The starting design is a 69-residue minibinder that rests its second helix and first strand against the target, protein-L-isoaspartate(D-aspartate) O-methyltransferase from Euryarchaeota. All structures and binding changes here are computed, not measured.

Target: MNSEEGRGKEKDKKEKEEEEKLEAMRRRLVDNLEAYLLLKENIRDAMLRVPRHKFVPEYEQKAAYIDRPLEIGHGQTISAPHMVAMMCELLELSKGHKVLEIGSGSGYNAAVMGELVRKSGHVYTVERIESLANFARDNLKKTGYNNVTVLLEDGSMGCS

Starting design: RVRERLRRLVVSPRFARWFESSSTGDIYRKVFGDEPPSRAVAYPADDDDDDPDDDDLDNMIIVFRDDDN

Modelled complex:
Amino acid sequence: MNSEEGRGKEKDKKEKEEEEKLEAMRRRLVDNLEAYLLLKENIRDAMLRVPRHKFVPEYEQKAAYIDRPLEIGHGQTISAPHMVAMMCELLELSKGHKVLEIGSGSGYNAAVMGELVRKSGHVYTVERIESLANFARDNLKKTGYNNVTVLLEDGSMGCS
Amino acid sequence: RVRERLRRLVVSPRFARWFESSSTGDIYRKVFGDEPPSRAVAYPADDDDDDPDDDDLDNMIIVFRDDDN
Repeated sequence: MNSEEGRGKEKDKKEKEEEEKLEAMRRRLVDNLEAYLLLKENIRDAMLRVPRHKFVPEYEQKAAYIDRPLEIGHGQTISAPHMVAMMCELLELSKGHKVLEIGSGSGYNAAVMGELVRKSGHVYTVERIESLANFARDNLKKTGYNNVTVLLEDGSMGCS
Repeated sequence: RVRERLRRLVVSPRFARWFESSSTGDIYRKVFGDEPPSRAVAYPADDDDDDPDDDDLDNMIIVFRDDDN
């Protein structure tokens, strides 16, 4: 009993410390973006809430809050944070909006839009590459974005 | 400037033709019905050409107002 509790507490402490470091990096990134782009408050808050590091492959997680695109496989990238912020500015999303996005990638941009449209809205994002669609679905599920649905375009039309 | 370009895509006859005949338009109709979107935003891949072709429309993000307005 003692050794198993000790390992559980050490693992939880290590995971908490790593998550706190990543959250600090996210806050610094968003603060920098706000200063450079004059972000609207809803976009700032959305990007603070969405854990971008959970939308990249594990080997990219420490680079997730550098303001550049990152490789996610199949010749595709997750967009740089400033591009996602600028796109959300142009979209003018509000609570309750329903959105169709073409190109899911890792699901990160869809998750940010999911925060902006809130629980009363919905984001549908279309991906042609099945392994990327599954990657996006897994990322959205583990981060809890239930108002985002990934659709595989190449004939699945699988929104039952 | 960029905002002005993107808003033109929402109301253009080219968008309407693409929407009627594309597989993305088919997906849209299955999810949202036959009413066309009230707003669409497109990102050019790495080209700021003022007249995107039909292939460029595959990188669009489409936004709709819901009926509560």

On the binder's helix, Thr24, Ile27, Tyr28, Lys30, Val31 and Phe32 cover a largely hydrophobic target surface that includes Leu100, Ile102, Tyr124, Val126 and Met157. The binder's Leu6, Val41 and Tyr43 meet the target's Leu90, Leu91 and Met87, respectively, while its Arg39 forms a salt bridge with the target's Glu92. Each mutant is built from and compared with the reference, the best design so far.

Would I62V tighten or loosen the binder's hold on the target? Neither, the model predicts. On the binder's second strand, Ile62 only grazes the target's Val99 and Leu100, whereas the smaller valine settles against Leu91, Glu101 and Met113. The new neighbours bring no clear gain, so the reference stays.

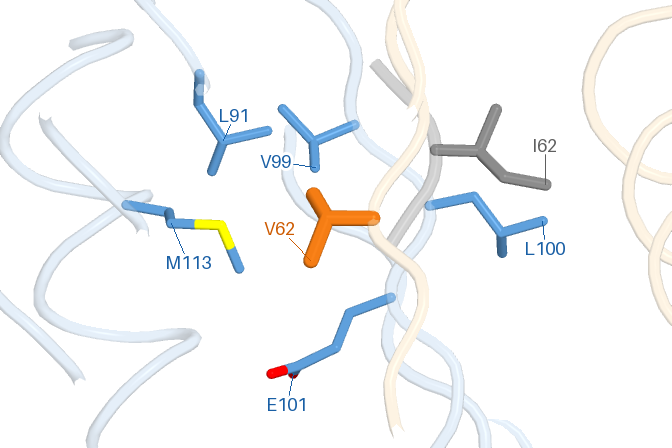
I62V, with the old side chain gray, the new one orange, and target residues including Leu91, Leu100 and Met113 blue. In every panel, a dashed line is a polar contact in that particular model; the text counts only contacts that most of the models share.

Would swapping in I27D/Y28W be an upgrade? No, a predicted downgrade. The binder's Ile27 lies against the target's Val126, Glu153 and Met157, and its Tyr28 against Leu100. The mutant cannot be placed reliably. Aspartate may clash with Glu153's charge, or tryptophan may be too bulky, but the effects cannot be separated.

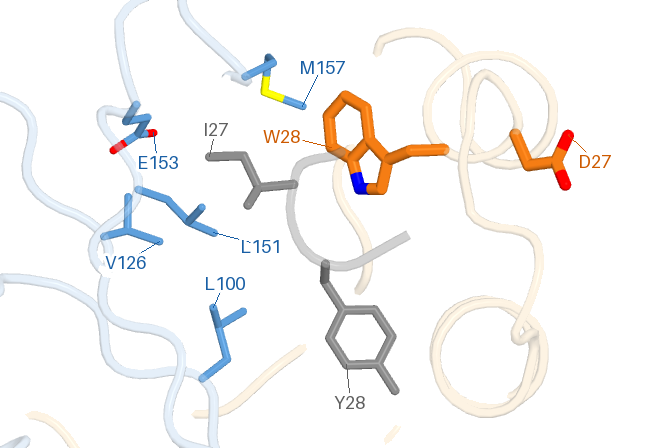
I27D/Y28W overlaid on the earlier pose, near the target's Leu100, Val126, Glu153 and Met157.

Does V31P enhance binding? No, it is predicted to reduce it. The binder's Val31 touches the target's Tyr124, and the mutant's position is uncertain. Proline lacks the backbone NH that a helix needs, so it probably distorts this one.

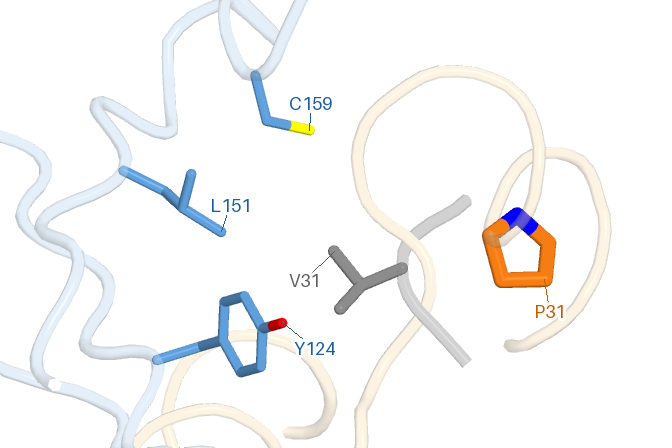
V31P overlaid on the earlier pose, near the target's Tyr124, Leu151 and Cys159.

How does Y28I affect complex formation? The prediction is unfavorable. No dependable pose shows what replaces the contact between the binder's Tyr28 and the target's Leu100. Isoleucine is hydrophobic too, but may lack the ring's reach and flat face.

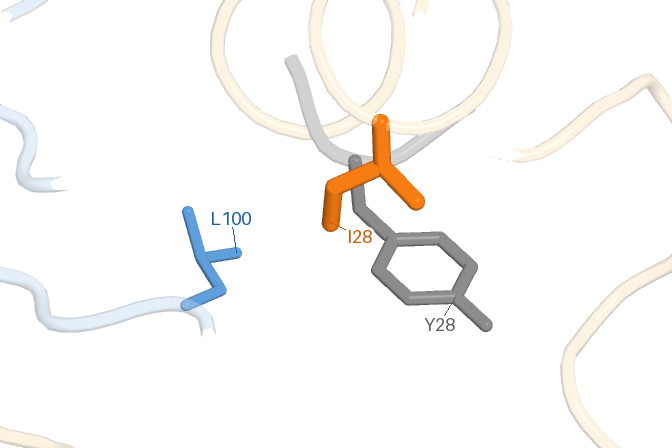
Y28I beside the target's Leu100.

Would V31E give a stronger binder or a weaker one? Neither, as computed, although the pose is doubtful. Glutamate replaces the valine that meets the target's Tyr124 with a charged but helix-compatible residue. This suggests that proline's problem is its backbone more than the loss of valine.

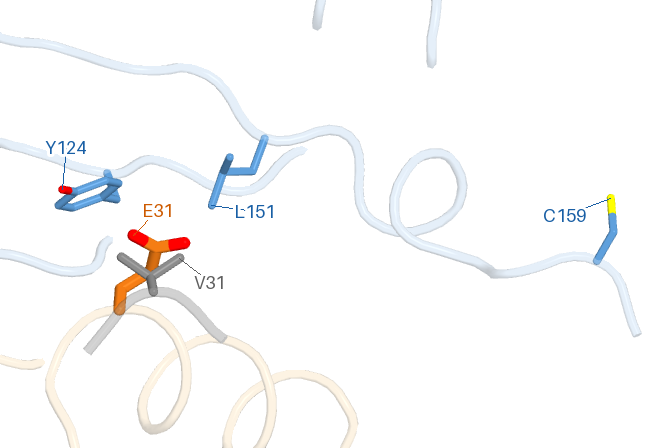
V31E near the target's Tyr124, Leu151 and Cys159.

Suppose Y43F/D58F goes in: is that an upgrade? No, the model calls it a wash. Without its hydroxyl, the binder's ring at 43 moves from the target's Met87 to Met83, another flexible, nonpolar partner. Loop position 58 has no lasting contact before or after, and the binder's Ile27 loses the target's Met157.

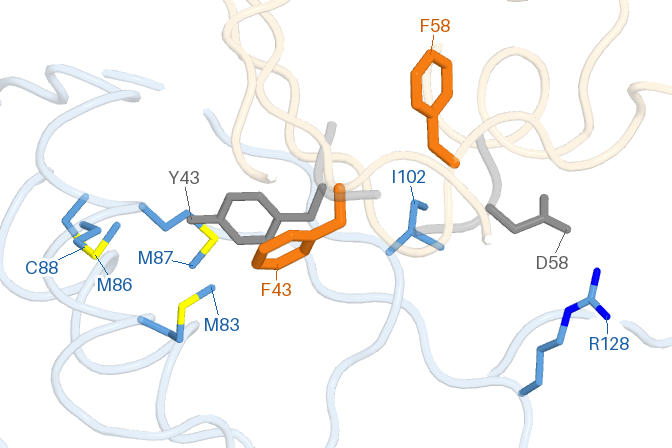
Y43F/D58F with target residues including Met83, Met87, Ile102 and Arg128.

Does N59F strengthen binding? No, predicted binding is essentially unaltered. The binder's loop residue Asn59 just brushes the target's Ile102. Phenylalanine could suit that nonpolar neighbour, but there is no trustworthy pose to show it making contact.

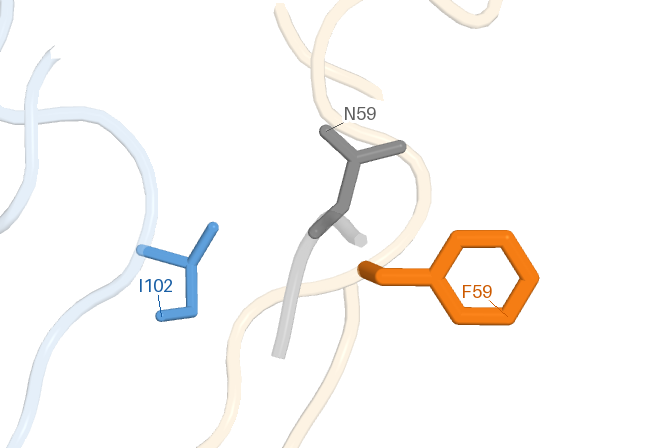
N59F beside the target's Ile102.

What does Y28L do to complex formation? It is predicted to disfavor it, and the pose is unresolved. Leucine suits helices well, yet like isoleucine it fails to stand in for the binder's Tyr28. The target's Leu100 seems to prefer the shape of tyrosine to a branched aliphatic partner.

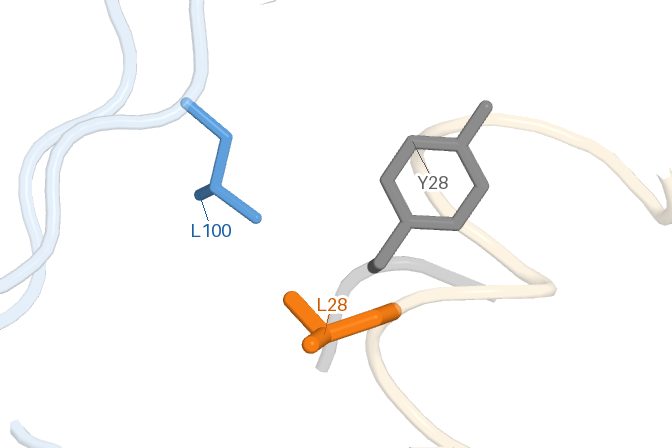
Y28L overlaid on the earlier pose, beside the target's Leu100.

Would Y43I help binding or hurt it? Neither, by prediction. The binder's Tyr43 rests on the target's Met87, and where isoleucine sits is unclear. Taken with the phenylalanine mutant, this suggests that the strand position tolerates other hydrophobic side chains.

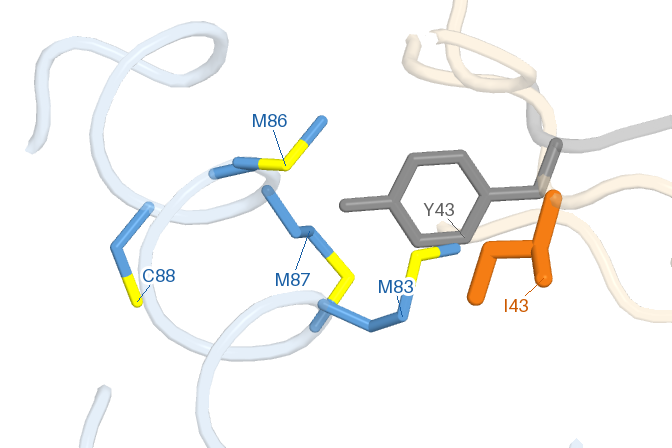
Y43I near the target's Met83, Met86 and Met87.

Is K30L an upgrade? No, a computed downgrade, with no reliable pose. The binder's Lys30 lies against the target's Met157, which might seem to invite leucine. Perhaps lysine fits better because its long chain can touch methionine while its charged tip stays in water.

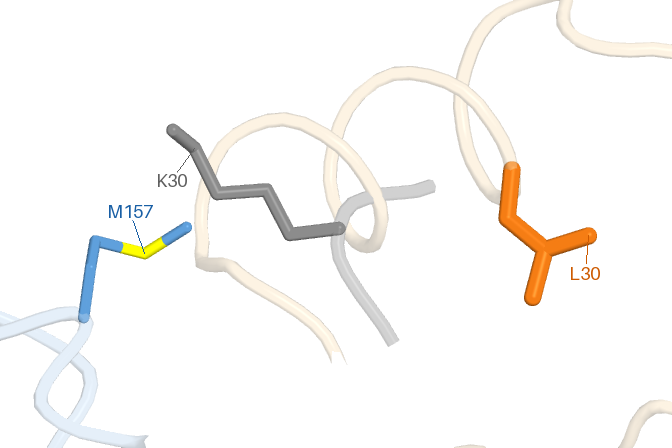
K30L overlaid on the earlier pose, beside the target's Met157.

Does R3I/F32Y enhance binding? No, modelled binding weakens and the placement becomes uncertain. The binder's Arg3 has no consistent partner, but its Phe32 nestles among the target's Lys98, Val99, Leu100 and Tyr124. An added hydroxyl may be hard to bury there, though R3I could also contribute.

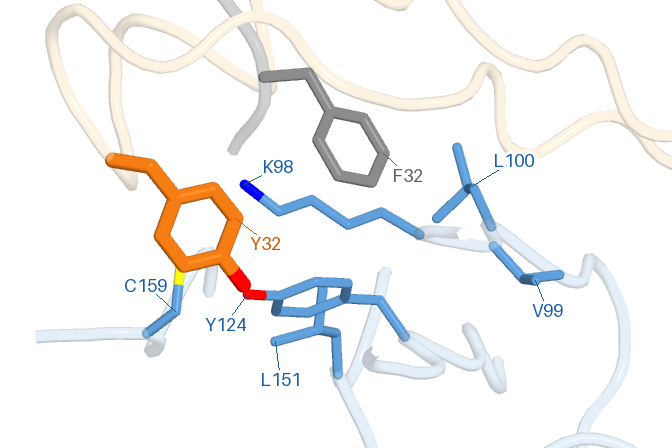
F32Y overlaid on the earlier pose, with target residues including Lys98, Val99, Leu100 and Tyr124.

How does F32Y/R39E affect complex formation? It is predicted to be disfavored, again without a dependable pose. The binder's Arg39 hydrogen-bonds to the backbone of the target's Leu91 and pairs with Glu92. Glutamate can do neither and would likely repel Glu92. Both mutants carrying F32Y fare worse, but neither isolates it.

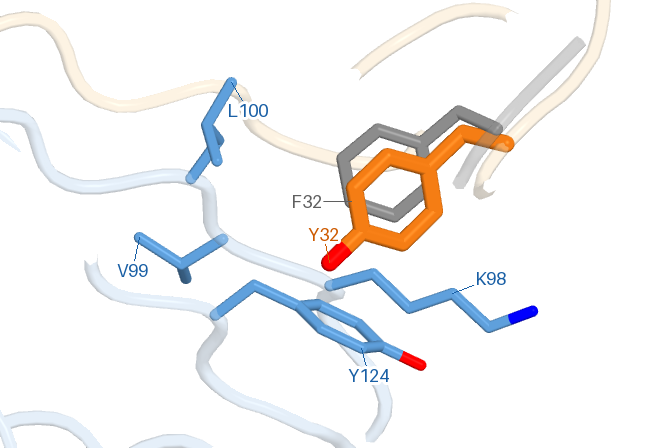
F32Y overlaid on the earlier pose, among the target's Lys98, Val99, Leu100 and Tyr124.

With L6V/S23R, would the binder hold the target more tightly or less? More tightly, the model predicts, and this mutant becomes the reference. The binder's Leu6 touches only Leu90 on the target, whereas the compact valine reaches Met83, Met86 and Met87 too. On the helix, Ser23 scarcely meets the target's Glu153, but arginine lies against it and forms a salt bridge, despite the like charge of the target's Arg128 nearby. The binder's Tyr43 also gains a hydrogen bond to the target's Ser79. Either mutation, or both, may be responsible.

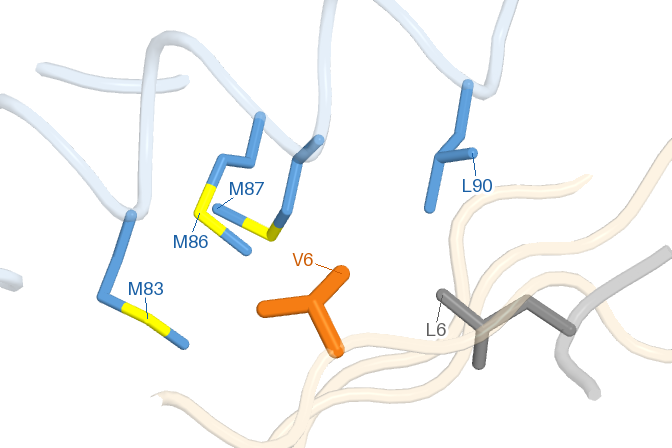
L6V, with old and new binders superposed, at the target's Met83, Met86, Met87 and Leu90.

Would K30L/M60F be an upgrade? No, a predicted downgrade with an unsettled pose. In this reference the binder's Lys30 has no persistent contact, and its loop residue Met60 only skims the target's Glu101, Ile102 and Gly103. A rigid ring may fit poorly there, but K30L is also unfavorable alone, so M60F cannot be singled out.

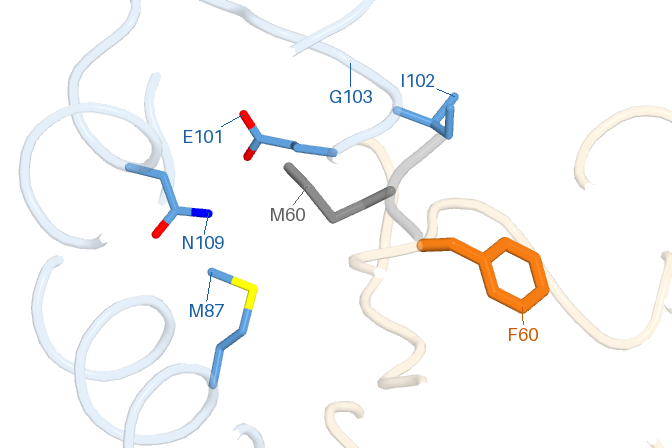
M60F near target residues including Glu101, Ile102 and Gly103.

Does V11S improve binding? No, it is expected to reduce it. The binder's loop residue Val11 has no regular contact with the target and the mutant cannot be placed with confidence, so contacts do not explain the loss. Valine may support the binder's own fold.

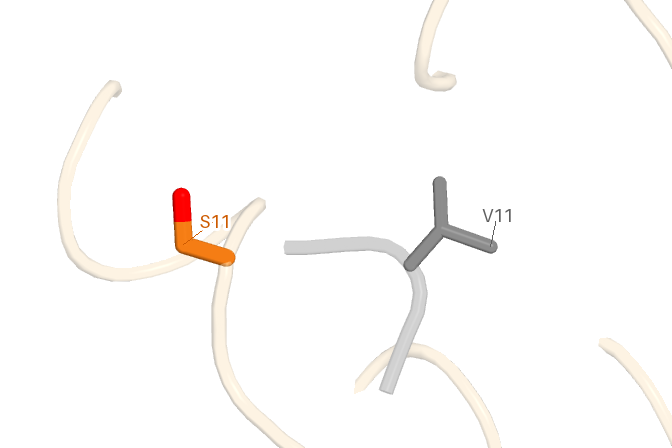
V11S overlaid on the earlier pose, with no target residue close enough to draw.

What does D26R do to complex formation? It is predicted to favor it, and the mutation joins L6V/S23R in the reference. Neither side chain at this helix position holds a steady contact with the target, so the cause is unclear. Reversing a charge on this acidic binder might help at longer range.

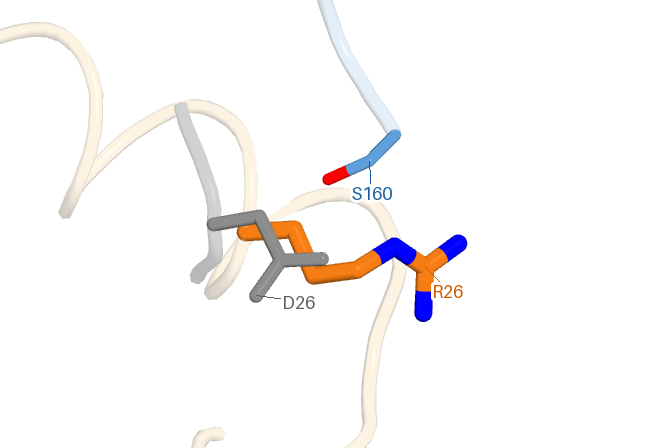
D26R near the target's Ser160.

On this reference, would I62V strengthen or weaken binding? Once again neither, as modelled, so isoleucine stays. The binder's residue 62 now makes a backbone-to-backbone hydrogen bond with the target's Leu100, and valine keeps it. Both side chains favor strands, which probably makes them interchangeable here.

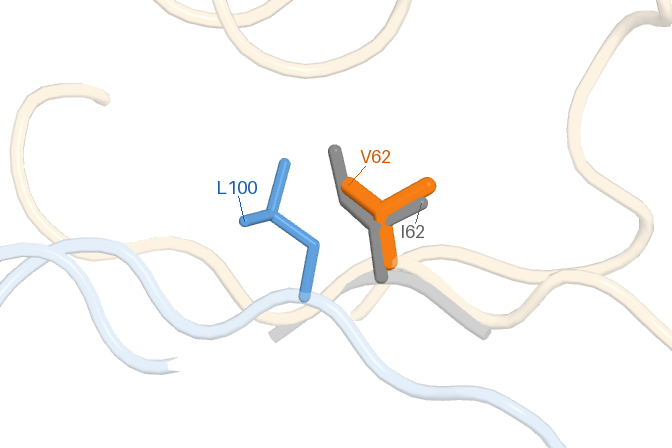
I62V beside the target's Leu100.

Is swapping in D66V an upgrade? Yes, a large predicted upgrade, and it is kept. On the binder's second strand, Asp66 has no stable partner, whereas valine forms a backbone-to-backbone hydrogen bond with the target's Lys98. Valine favors strands far more than aspartate does, so it plausibly helps the two backbones pair. The pose also shifts: the binder's Arg39 gains contact with the target's Glu92 and a hydrogen bond to the Leu90 backbone, Val41 gains Met87, and Ile27 loses Leu100.

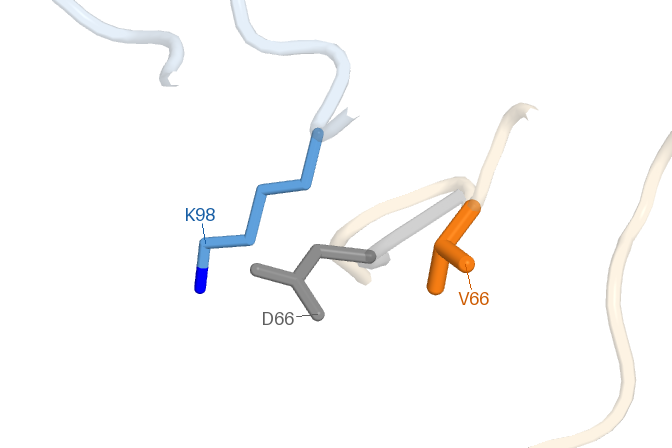
D66V, with old and new binders superposed, beside the target's Lys98.

The best design overall is L6V/S23R/D26R/D66V, predicted to bind far better than the starting design and with a confidently modelled interface.

Final design: RVRERVRRLVVSPRFARWFESSRTGRIYRKVFGDEPPSRAVAYPADDDDDDPDDDDLDNMIIVFRVDDN

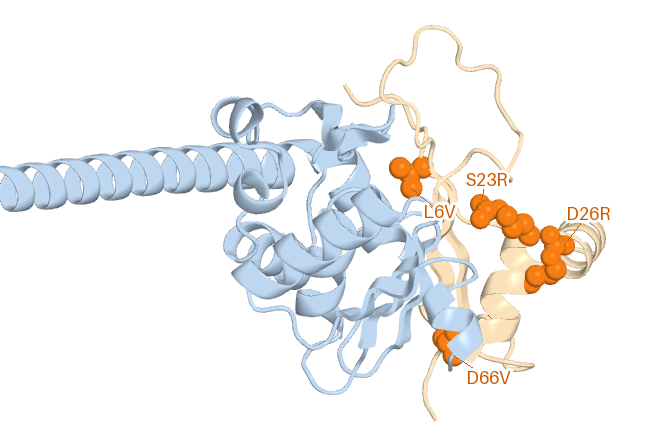
The final complex, with the target pale blue, the binder pale orange and the mutated side chains as orange spheres.

For this target, the predictions favor a binder strand that pairs with the target's own. The backbones of the binder's Ile62, Phe64 and Val66 bond to the target's Ile102, Leu100 and Lys98, respectively, and these positions suit strand-forming residues, notably valine over aspartate at 66.

They also favor hydrophobic cover on two patches. The binder's Val6, Val41, Tyr43 and Val63 share the helical surface around the target's Met83, Met87, Leu90 and Leu91, with some freedom at 43. The binder's Ile27, Tyr28 and Phe32 cover the surface around the target's Leu100, Tyr124 and Val126. Alongside, arginines at binder positions 23 and 39 pair with the target's Glu153 and Glu92, and arginine at 26 is favored without a clear partner.

The predictions argue against proline at binder position 31, isoleucine or leucine at 28, leucine at 30 and serine at 11. Acidic residues at 27 or 39, tryptophan at 28, tyrosine at 32 and phenylalanine at 60 are also suspect, though each appears only together with another mutation.